Researcher: The target is an isochorismatase family protein from Lysinibacillus.

Target sequence: MKHALMVLDIQNDYLSNQARMPVAKHQIEPILKGINDLIKRAERSNAPILYIRNEFERKQVLSNLLRKFTALKGSKGAEMDKRLLKAEGVYFSKNKADAFSNPSLMKYLTIMASTN

Starting minibinder: SVSSIVKQGLKLLSKFSLSKKQKKKLKKIFKKLAELAEKKKGDFSIIIVFINDRGDPVALVFDGRDFSFVASSLDSVLSAFS

A model of the two together, with the target as the first chain:
Amino acid sequence: MKHALMVLDIQNDYLSNQARMPVAKHQIEPILKGINDLIKRAERSNAPILYIRNEFERKQVLSNLLRKFTALKGSKGAEMDKRLLKAEGVYFSKNKADAFSNPSLMKYLTIMASTN
Amino acid sequence: SVSSIVKQGLKLLSKFSLSKKQKKKLKKIFKKLAELAEKKKGDFSIIIVFINDRGDPVALVFDGRDFSFVASSLDSVLSAFS
């Protein structure tokens, strides 16, 4: 069975030393290397690769307060971690509480489901 | 059904150290994938990889019907692309 790979939320506001909502580990480089190896393997197999990141609108004041103003549109915090391999694939952002409000993402997944 | 697929996926997630926010986000992803599978009746597989709030990798597989836990180790998931 051919697999697609979805890479979620590998962003500065979760992973950097100045992250607003950091993961518990200080040294995530080996984990990112493992993810990058997976991405390289998917590339060699011609598997579809999807990158998804949070990119929240500043006007969502209450929601932003609850999530500590992470991943604001235009901020360094919303950028994907520079250590992440950015392969040829499709890149989507989500700017609402509903992670799949992006119509391009749903269109892409629909096409992928039909061809498998 | 969409409800049963989502419930099964969430049951698997209980094995991981995940925040409330990560669980809520994944529930929405599971719901959308389940809705797509029901509507299109497509046979597809997708591996979802992310880093949990402990800094550990998590990889889940959706095969168009069920979620399966592949491992907290990415080594076992690498073979899916061989």
């Amino acid at each position: 069975m051919k697999h697609a790979l979805m890479v979620l939320d590998i962003q500065n506001d979760y992973l950097s030393n100045q992250a607003r909502m950091p993961v518990a580990k200080h040294q995530i480089e080996p984990i990112l290397k493992g993810i990058n190896d997976l991405i390289k393997r998917a590339e060699r197999s011609n598997a579809p690769i999807l990158y998804i990141r949070n990119e929240f609108e500043r006007k969502q004041v209450l929601s932003n307060l609850l999530r500590k103003f992470t991943a604001l549109k235009g901020s360094k915090g919303a950028e994907m971690d520079k250590r992440l391999l950015k392969a040829e694939g499709v890149y989507f952002s989500k700017n609402k509480a509903d992670a799949f409000s992006n119509p391009s993402l749903m269109k892409y997944l629909t096409i992928m489901a039909s061809t498998n | 059904s969409v409800s049963s697929i989502v419930k099964q996926g969430l049951k698997l997630l209980s094995k991981f150290s995940l925040s409330k926010k990560q669980k809520k986000k994944l529930k929405k992803i599971f719901k959308k994938l389940a809705e797509l599978a029901e509507k299109k009746k497509g046979d597809f597989s997708i591996i979802i990889v992310f880093i949990n709030d402990r800094g550990d990798p998590v990889a889940l597989v959706f095969d168009g019907r069920d979620f399966s836990f592949v491992a907290s180790s990415l080594d076992s998931v690498l073979s899916a692309f061989s």

Modeller: Every structure and outcome here is a prediction, with no affinity measurement behind it.

Researcher: What does Lys32Pro/Phe44Val do to the binder?

Modeller: Lys32, in helix 2, rests against target Phe100, while loop residue Phe44 contacts target Met112 and Ala113. The modelled interaction gets stronger, and this mutant becomes the baseline. Pro32 still meets Phe100, and Val44 only grazes target Met1 and Ala113. Proline usually strains a helix, and the contacts neither explain the gain nor show which replacement supplies it.

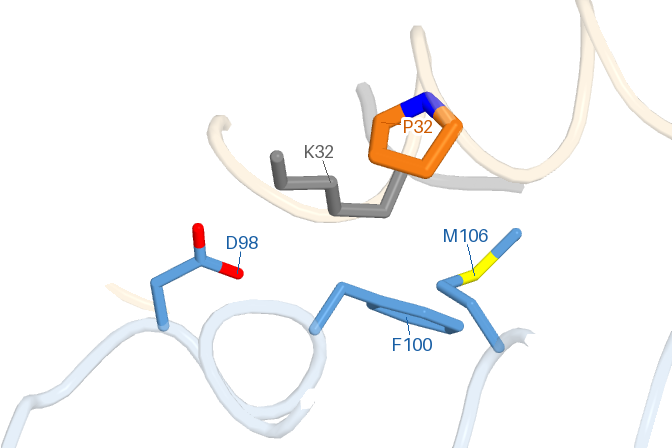
Lys32Pro, with the old side chain gray, the new one orange, and target Asp98, Phe100 and Met106 blue. Each close-up shows one of several predicted models, with close polar atoms joined by dashes; the text follows the consensus of the predictions, so the two can differ.

Researcher: What about Ile48Ala?

Modeller: Ile48, in strand 1, lies against target Met6 and Leu8. The mutant is a far poorer predicted binder, with no reliable bound arrangement. Alanine's methyl group is probably too small to cover this hydrophobic patch.

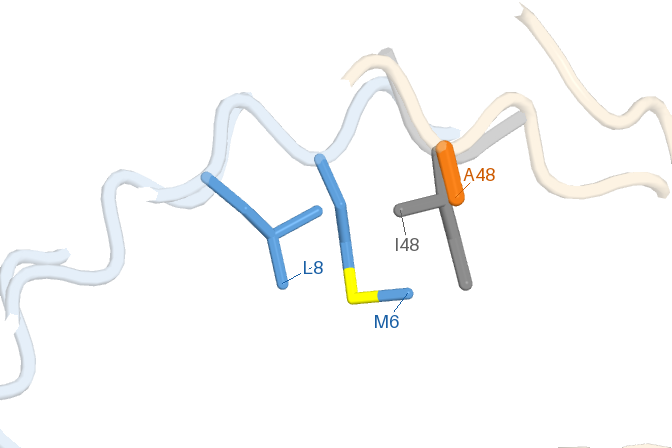
Ile48Ala beside target Met6 and Leu8.

Researcher: And Asp63Tyr?

Modeller: Asp63 sits in a loop, just brushing target Met1. The predicted effect is negative. Tyrosine makes no more of that contact. Elsewhere, binder Val49 gains target Leu5 but loses Ile35 and Leu38, so shifted packing may be responsible.

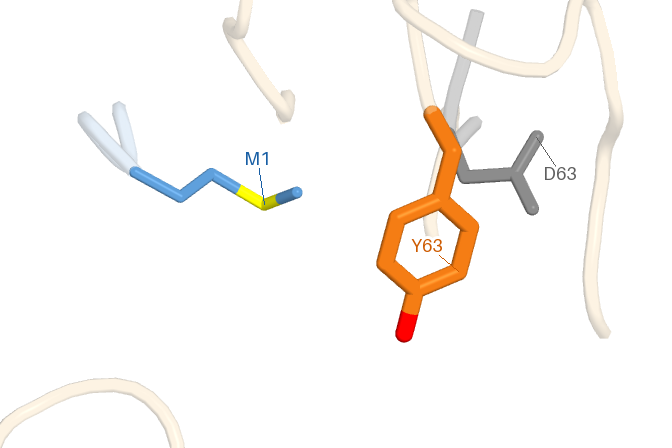
Asp63Tyr near target Met1.

Researcher: How does Leu33Asp/Val44Thr fare?

Modeller: Leu33, in helix 2, contacts target Phe100, while Val44 skims target Met1 and Ala113. The pair is expected to reduce affinity sharply, and no dependable complex emerges. A carboxylate against a nonpolar ring is a plausible cause, though the replacements are not separated.

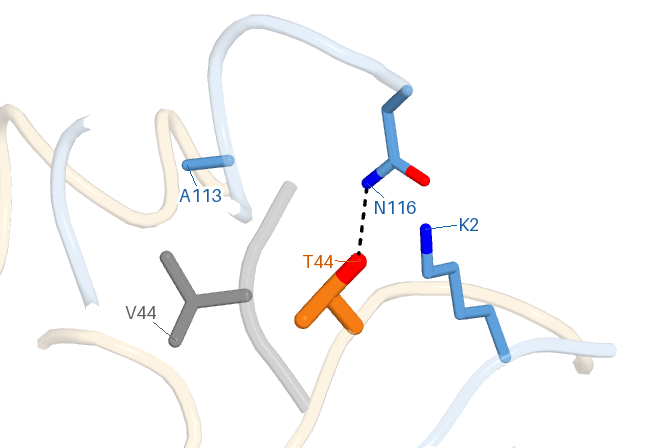
Val44Thr with target Lys2, Ala113 and Asn116.

Researcher: What happens with Asn52Ile?

Modeller: Asn52, in strand 1, scarcely reaches target Val23. The modelled interaction gets much weaker. Ile52 finds no steady partner, binder Val49 loses target Val7 and Leu38, and binder Ile51 loses target Ile35. Asparagine may support the local shape that seats this strand.

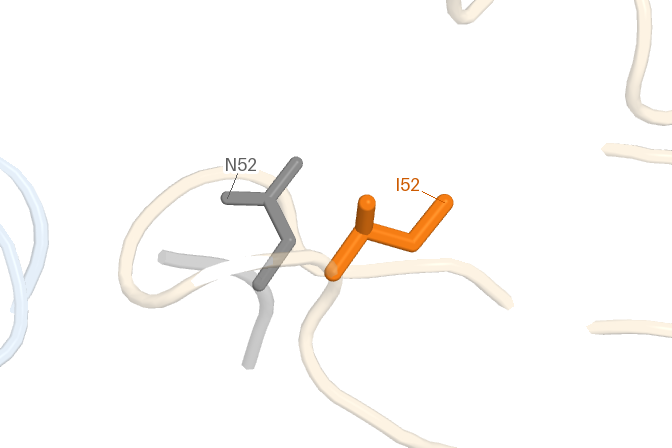
Asn52Ile, with no target residue close enough to draw.

Researcher: What about Ile46Val?

Modeller: Ile46, also in strand 1, touches target Met6 and Leu109. This mutant is predicted to bind more tightly, so Val46 joins Pro32 and Val44 in the baseline. It keeps Met6 and gives up Leu109. Valine retains the beta branching that suits a strand and may fit more easily, but the contacts alone do not explain the gain.

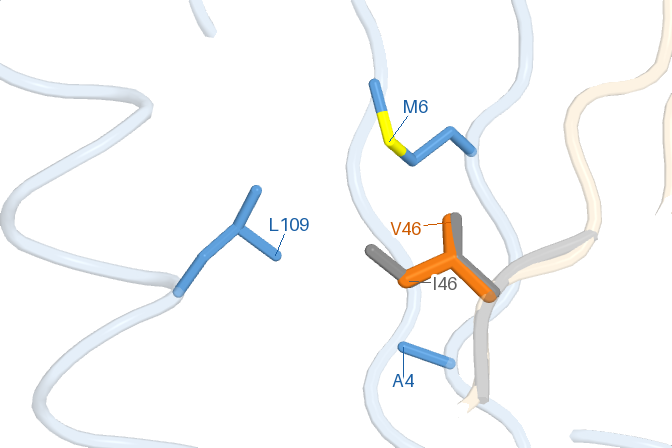
Ile46Val among target Ala4, Met6 and Leu109.

Researcher: And Leu74Gly/Ser79Gly?

Modeller: Loop residue Leu74 leans on target Ile35, and Ser79, in helix 3, grazes target Arg41. The predicted effect is strongly negative, with the binder's placement left uncertain. Losing a hydrophobic contact could matter, as could the flexibility that glycines bring in and near a helix.

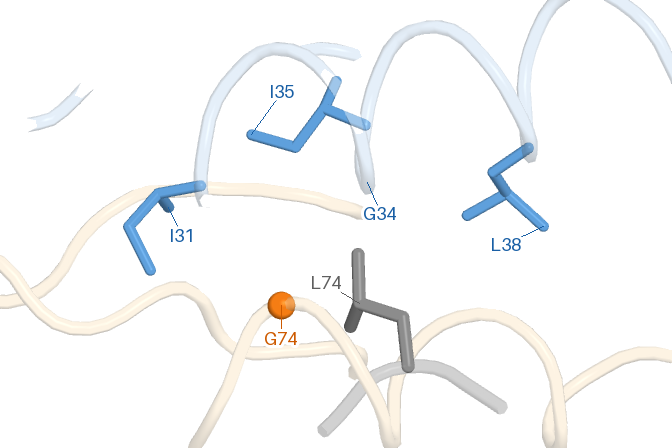
Leu74Gly, laid onto the earlier design's pose, with target Ile31, Gly34, Ile35 and Leu38.

Researcher: What does Asp53Ser do?

Modeller: Asp53, in a loop, forms a backbone-to-backbone hydrogen bond with target Ala24. The mutant is predicted to bind much more weakly. Serine keeps that bond, so the contacts offer no explanation. Aspartate's charge or its influence on loop shape may matter.

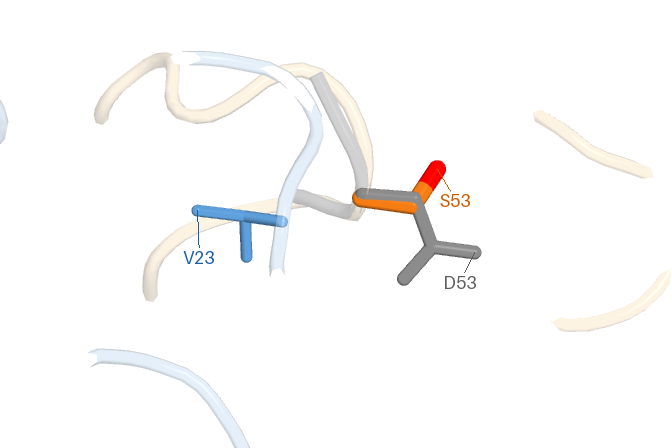
Asp53Ser near target Val23.

Researcher: How about Lys40Arg/Ile48Leu?

Modeller: Lys40, in helix 2, touches target Ala113 and hydrogen-bonds to Ser114, while Ile48 covers target Met6 and Leu8. The result is a poorer predicted binder. Arg40 bonds to the Ala113 backbone instead, Leu48 keeps both partners, and binder Arg54 loses its backbone bond to target Lys25. Either the longer arginine or leucine's different branching could shift the fit.

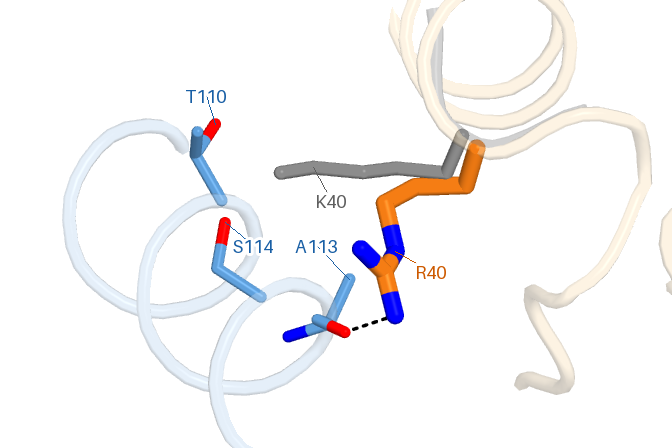
Lys40Arg with target Thr110, Ala113 and Ser114.

Researcher: What comes of Lys28Tyr/Ile48Tyr?

Modeller: Lys28, in helix 2, lies against target Asp98, and Ile48 against target Met6 and Leu8. Together these replacements are expected to reduce affinity greatly. Both tyrosines retain those partners, but binder Ile47 loses target His3, and binder Val49 loses target Val7 and Leu38. A bulky ring at 48 may displace the strand, although Tyr28 could contribute.

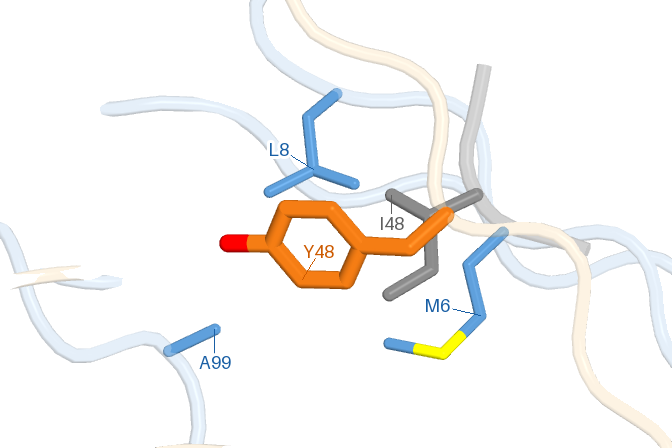
Ile48Tyr beside target Met6, Leu8 and Ala99.

Researcher: And Val77Arg?

Modeller: Val77, in helix 3, meets target Leu38. The modelled interaction becomes far weaker. Arginine has no stable target contact, probably because a long, charged side chain suits this nonpolar spot poorly.

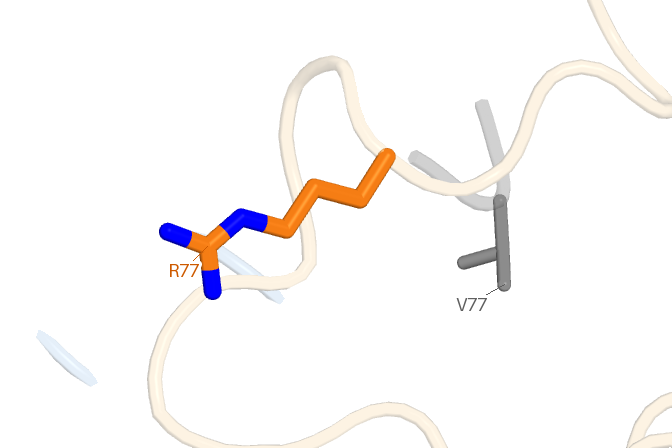
Val77Arg, with the old binder laid onto the new pose and no target residue close enough to draw.

Researcher: What about Phe50Tyr/Leu78Val?

Modeller: Phe50, in strand 1, contacts target Leu8. Leu78, in helix 3, contacts target Leu38 and Arg41, and its backbone hydrogen-bonds to that arginine. This is a much poorer predicted binder. Tyr50 keeps Leu8, but Val78 retains only the packing against Arg41, and binder Val49 also loses Leu38. Valine's shorter reach may be the cause, or the cost of burying tyrosine's hydroxyl.

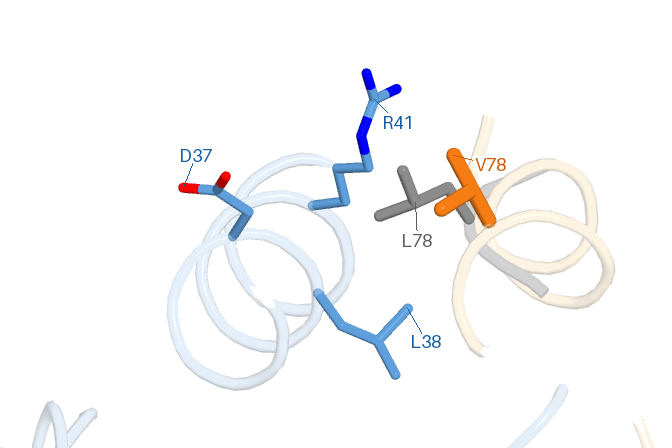
Leu78Val with target Asp37, Leu38 and Arg41.

Researcher: How does Gly42Tyr fare?

Modeller: Gly42 is a loop residue in marginal contact with target Met1. Its replacement has a large negative predicted effect. Tyr42 reaches target Ala113, but binder Val49 loses target Leu38, and target Lys25 loses both its backbone bond with binder Arg54 and its salt bridge with binder Asp56. Glycine may permit a turn that positions the rest of the binder.

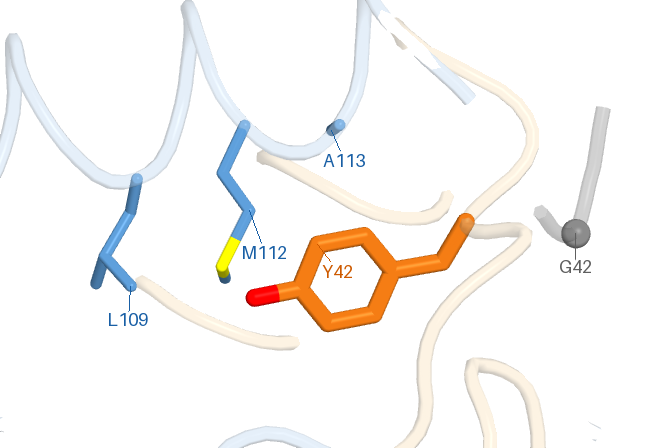
Gly42Tyr near target Leu109, Met112 and Ala113.

Researcher: What happens with Asp53Trp?

Modeller: Asp53 has its backbone bond to target Ala24. With tryptophan, the design is predicted to bind far more weakly. That bond survives, but binder Arg54 and Asp56 both let go of target Lys25. Since small serine also fares badly, losing aspartate seems a likelier explanation than bulk alone.

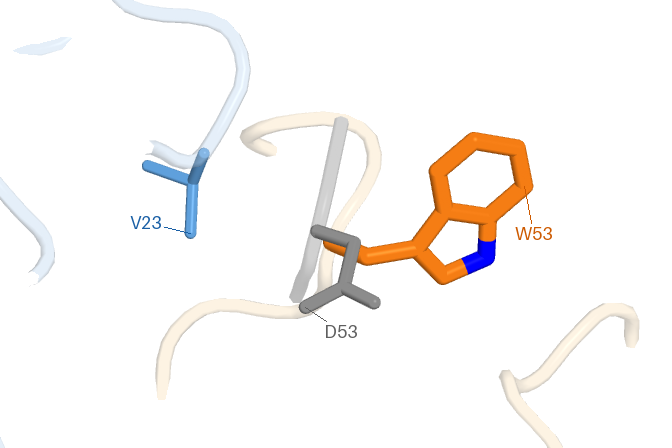
Asp53Trp near target Val23.

Researcher: And Lys28Ser/Asp53Asn?

Modeller: In the baseline, these positions meet target Asp98 and Ala24, respectively. The modelled interaction gets weaker. Both contacts persist, and Ser28 adds a hydrogen bond to the backbone of target Ala99, but binder Leu33 loses target Phe100 and binder Val49 loses target Ile35. Asparagine may mimic aspartate better than serine or tryptophan does, though the accompanying replacement clouds that comparison.

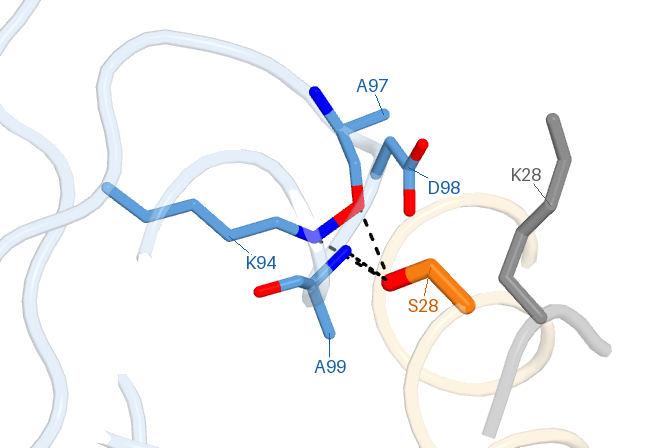
Lys28Ser with target Lys94, Ala97, Asp98 and Ala99.

Researcher: What does Val46Leu/Ile48Tyr do?

Modeller: Both baseline residues touch target Met6, and Ile48 also touches Leu8. The predicted effect is strongly negative, and no trustworthy binding geometry results. Two larger side chains on the same face of the strand probably crowd it.

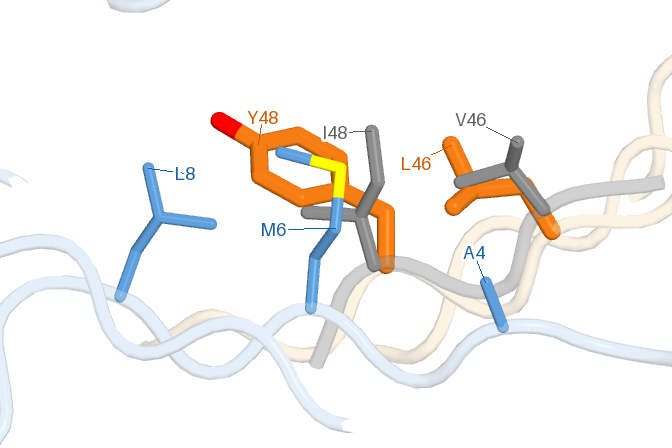
Val46Leu/Ile48Tyr beside target Ala4, Met6 and Leu8.

Researcher: How about Ile47Leu/Phe81Leu?

Modeller: Ile47, in strand 1, contacts target His3 and Leu5 and pairs its backbone with Ala4 and Met6. Loop residue Phe81 nestles among target His3, Leu5, Leu38, Arg41, Ala42 and Ala47. The mutant is expected to have greatly reduced affinity. Leu47 preserves its position's contacts, whereas Leu81 reaches only target Met1 and Leu38. That suggests the aromatic ring fills a pocket that leucine cannot, though neither replacement is isolated.

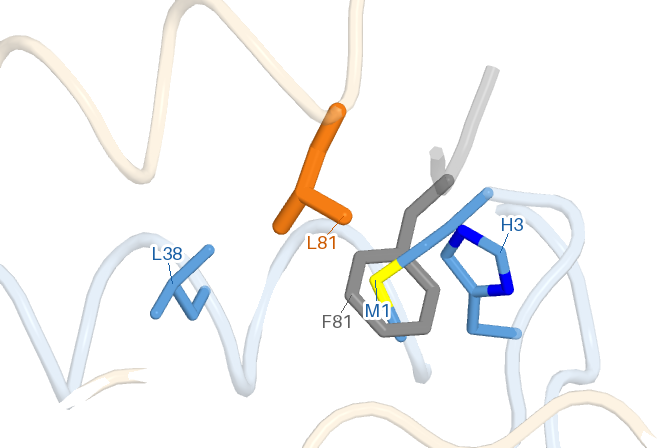
Phe81Leu, with the old binder laid onto the new pose, near target Met1, His3 and Leu38.

Researcher: Which design comes out best overall?

Modeller: The one carrying Lys32Pro/Phe44Val/Ile46Val, which is predicted to bind far more tightly than the starting design and has a confidently modelled interface.

Final sequence: SVSSIVKQGLKLLSKFSLSKKQKKKLKKIFKPLAELAEKKKGDVSVIIVFINDRGDPVALVFDGRDFSFVASSLDSVLSAFS

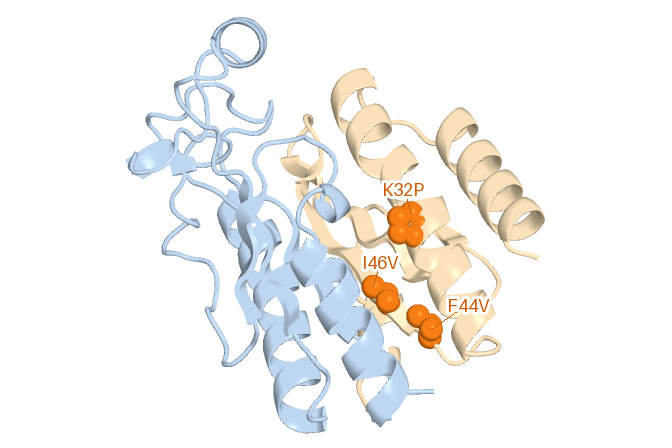
The whole final complex, with the target pale blue, the binder pale orange and the side chains that differ from the start as orange spheres.

Researcher: So what does this target want from a binder?

Modeller: The predictions favor a strand whose backbone, at binder positions 45, 47 and 49, pairs with target Ala4, Met6 and Leu8. Beta-branched hydrophobic side chains suit it, especially Val46 and Ile48, with Val49 and Ile51 reaching the target helix around Ile35. Binder Leu74, Val77, Leu78 and aromatic Phe81 cover more of that helix, while binder Ile29, Pro32 and Leu33 gather on target Phe100. At the polar edge, the models favor keeping binder Asn52 and Asp53, along with the links from binder Arg54 and Asp56 to target Lys25.

They argue against alanine at binder position 48, arginine at 77, and tyrosine at 42 or 63. Less directly, the paired replacements warn against extra bulk at 46 and 48, charge at 33, and smaller side chains at 74, 78 and 81. A new local contact offers little predicted benefit when established ones are lost elsewhere.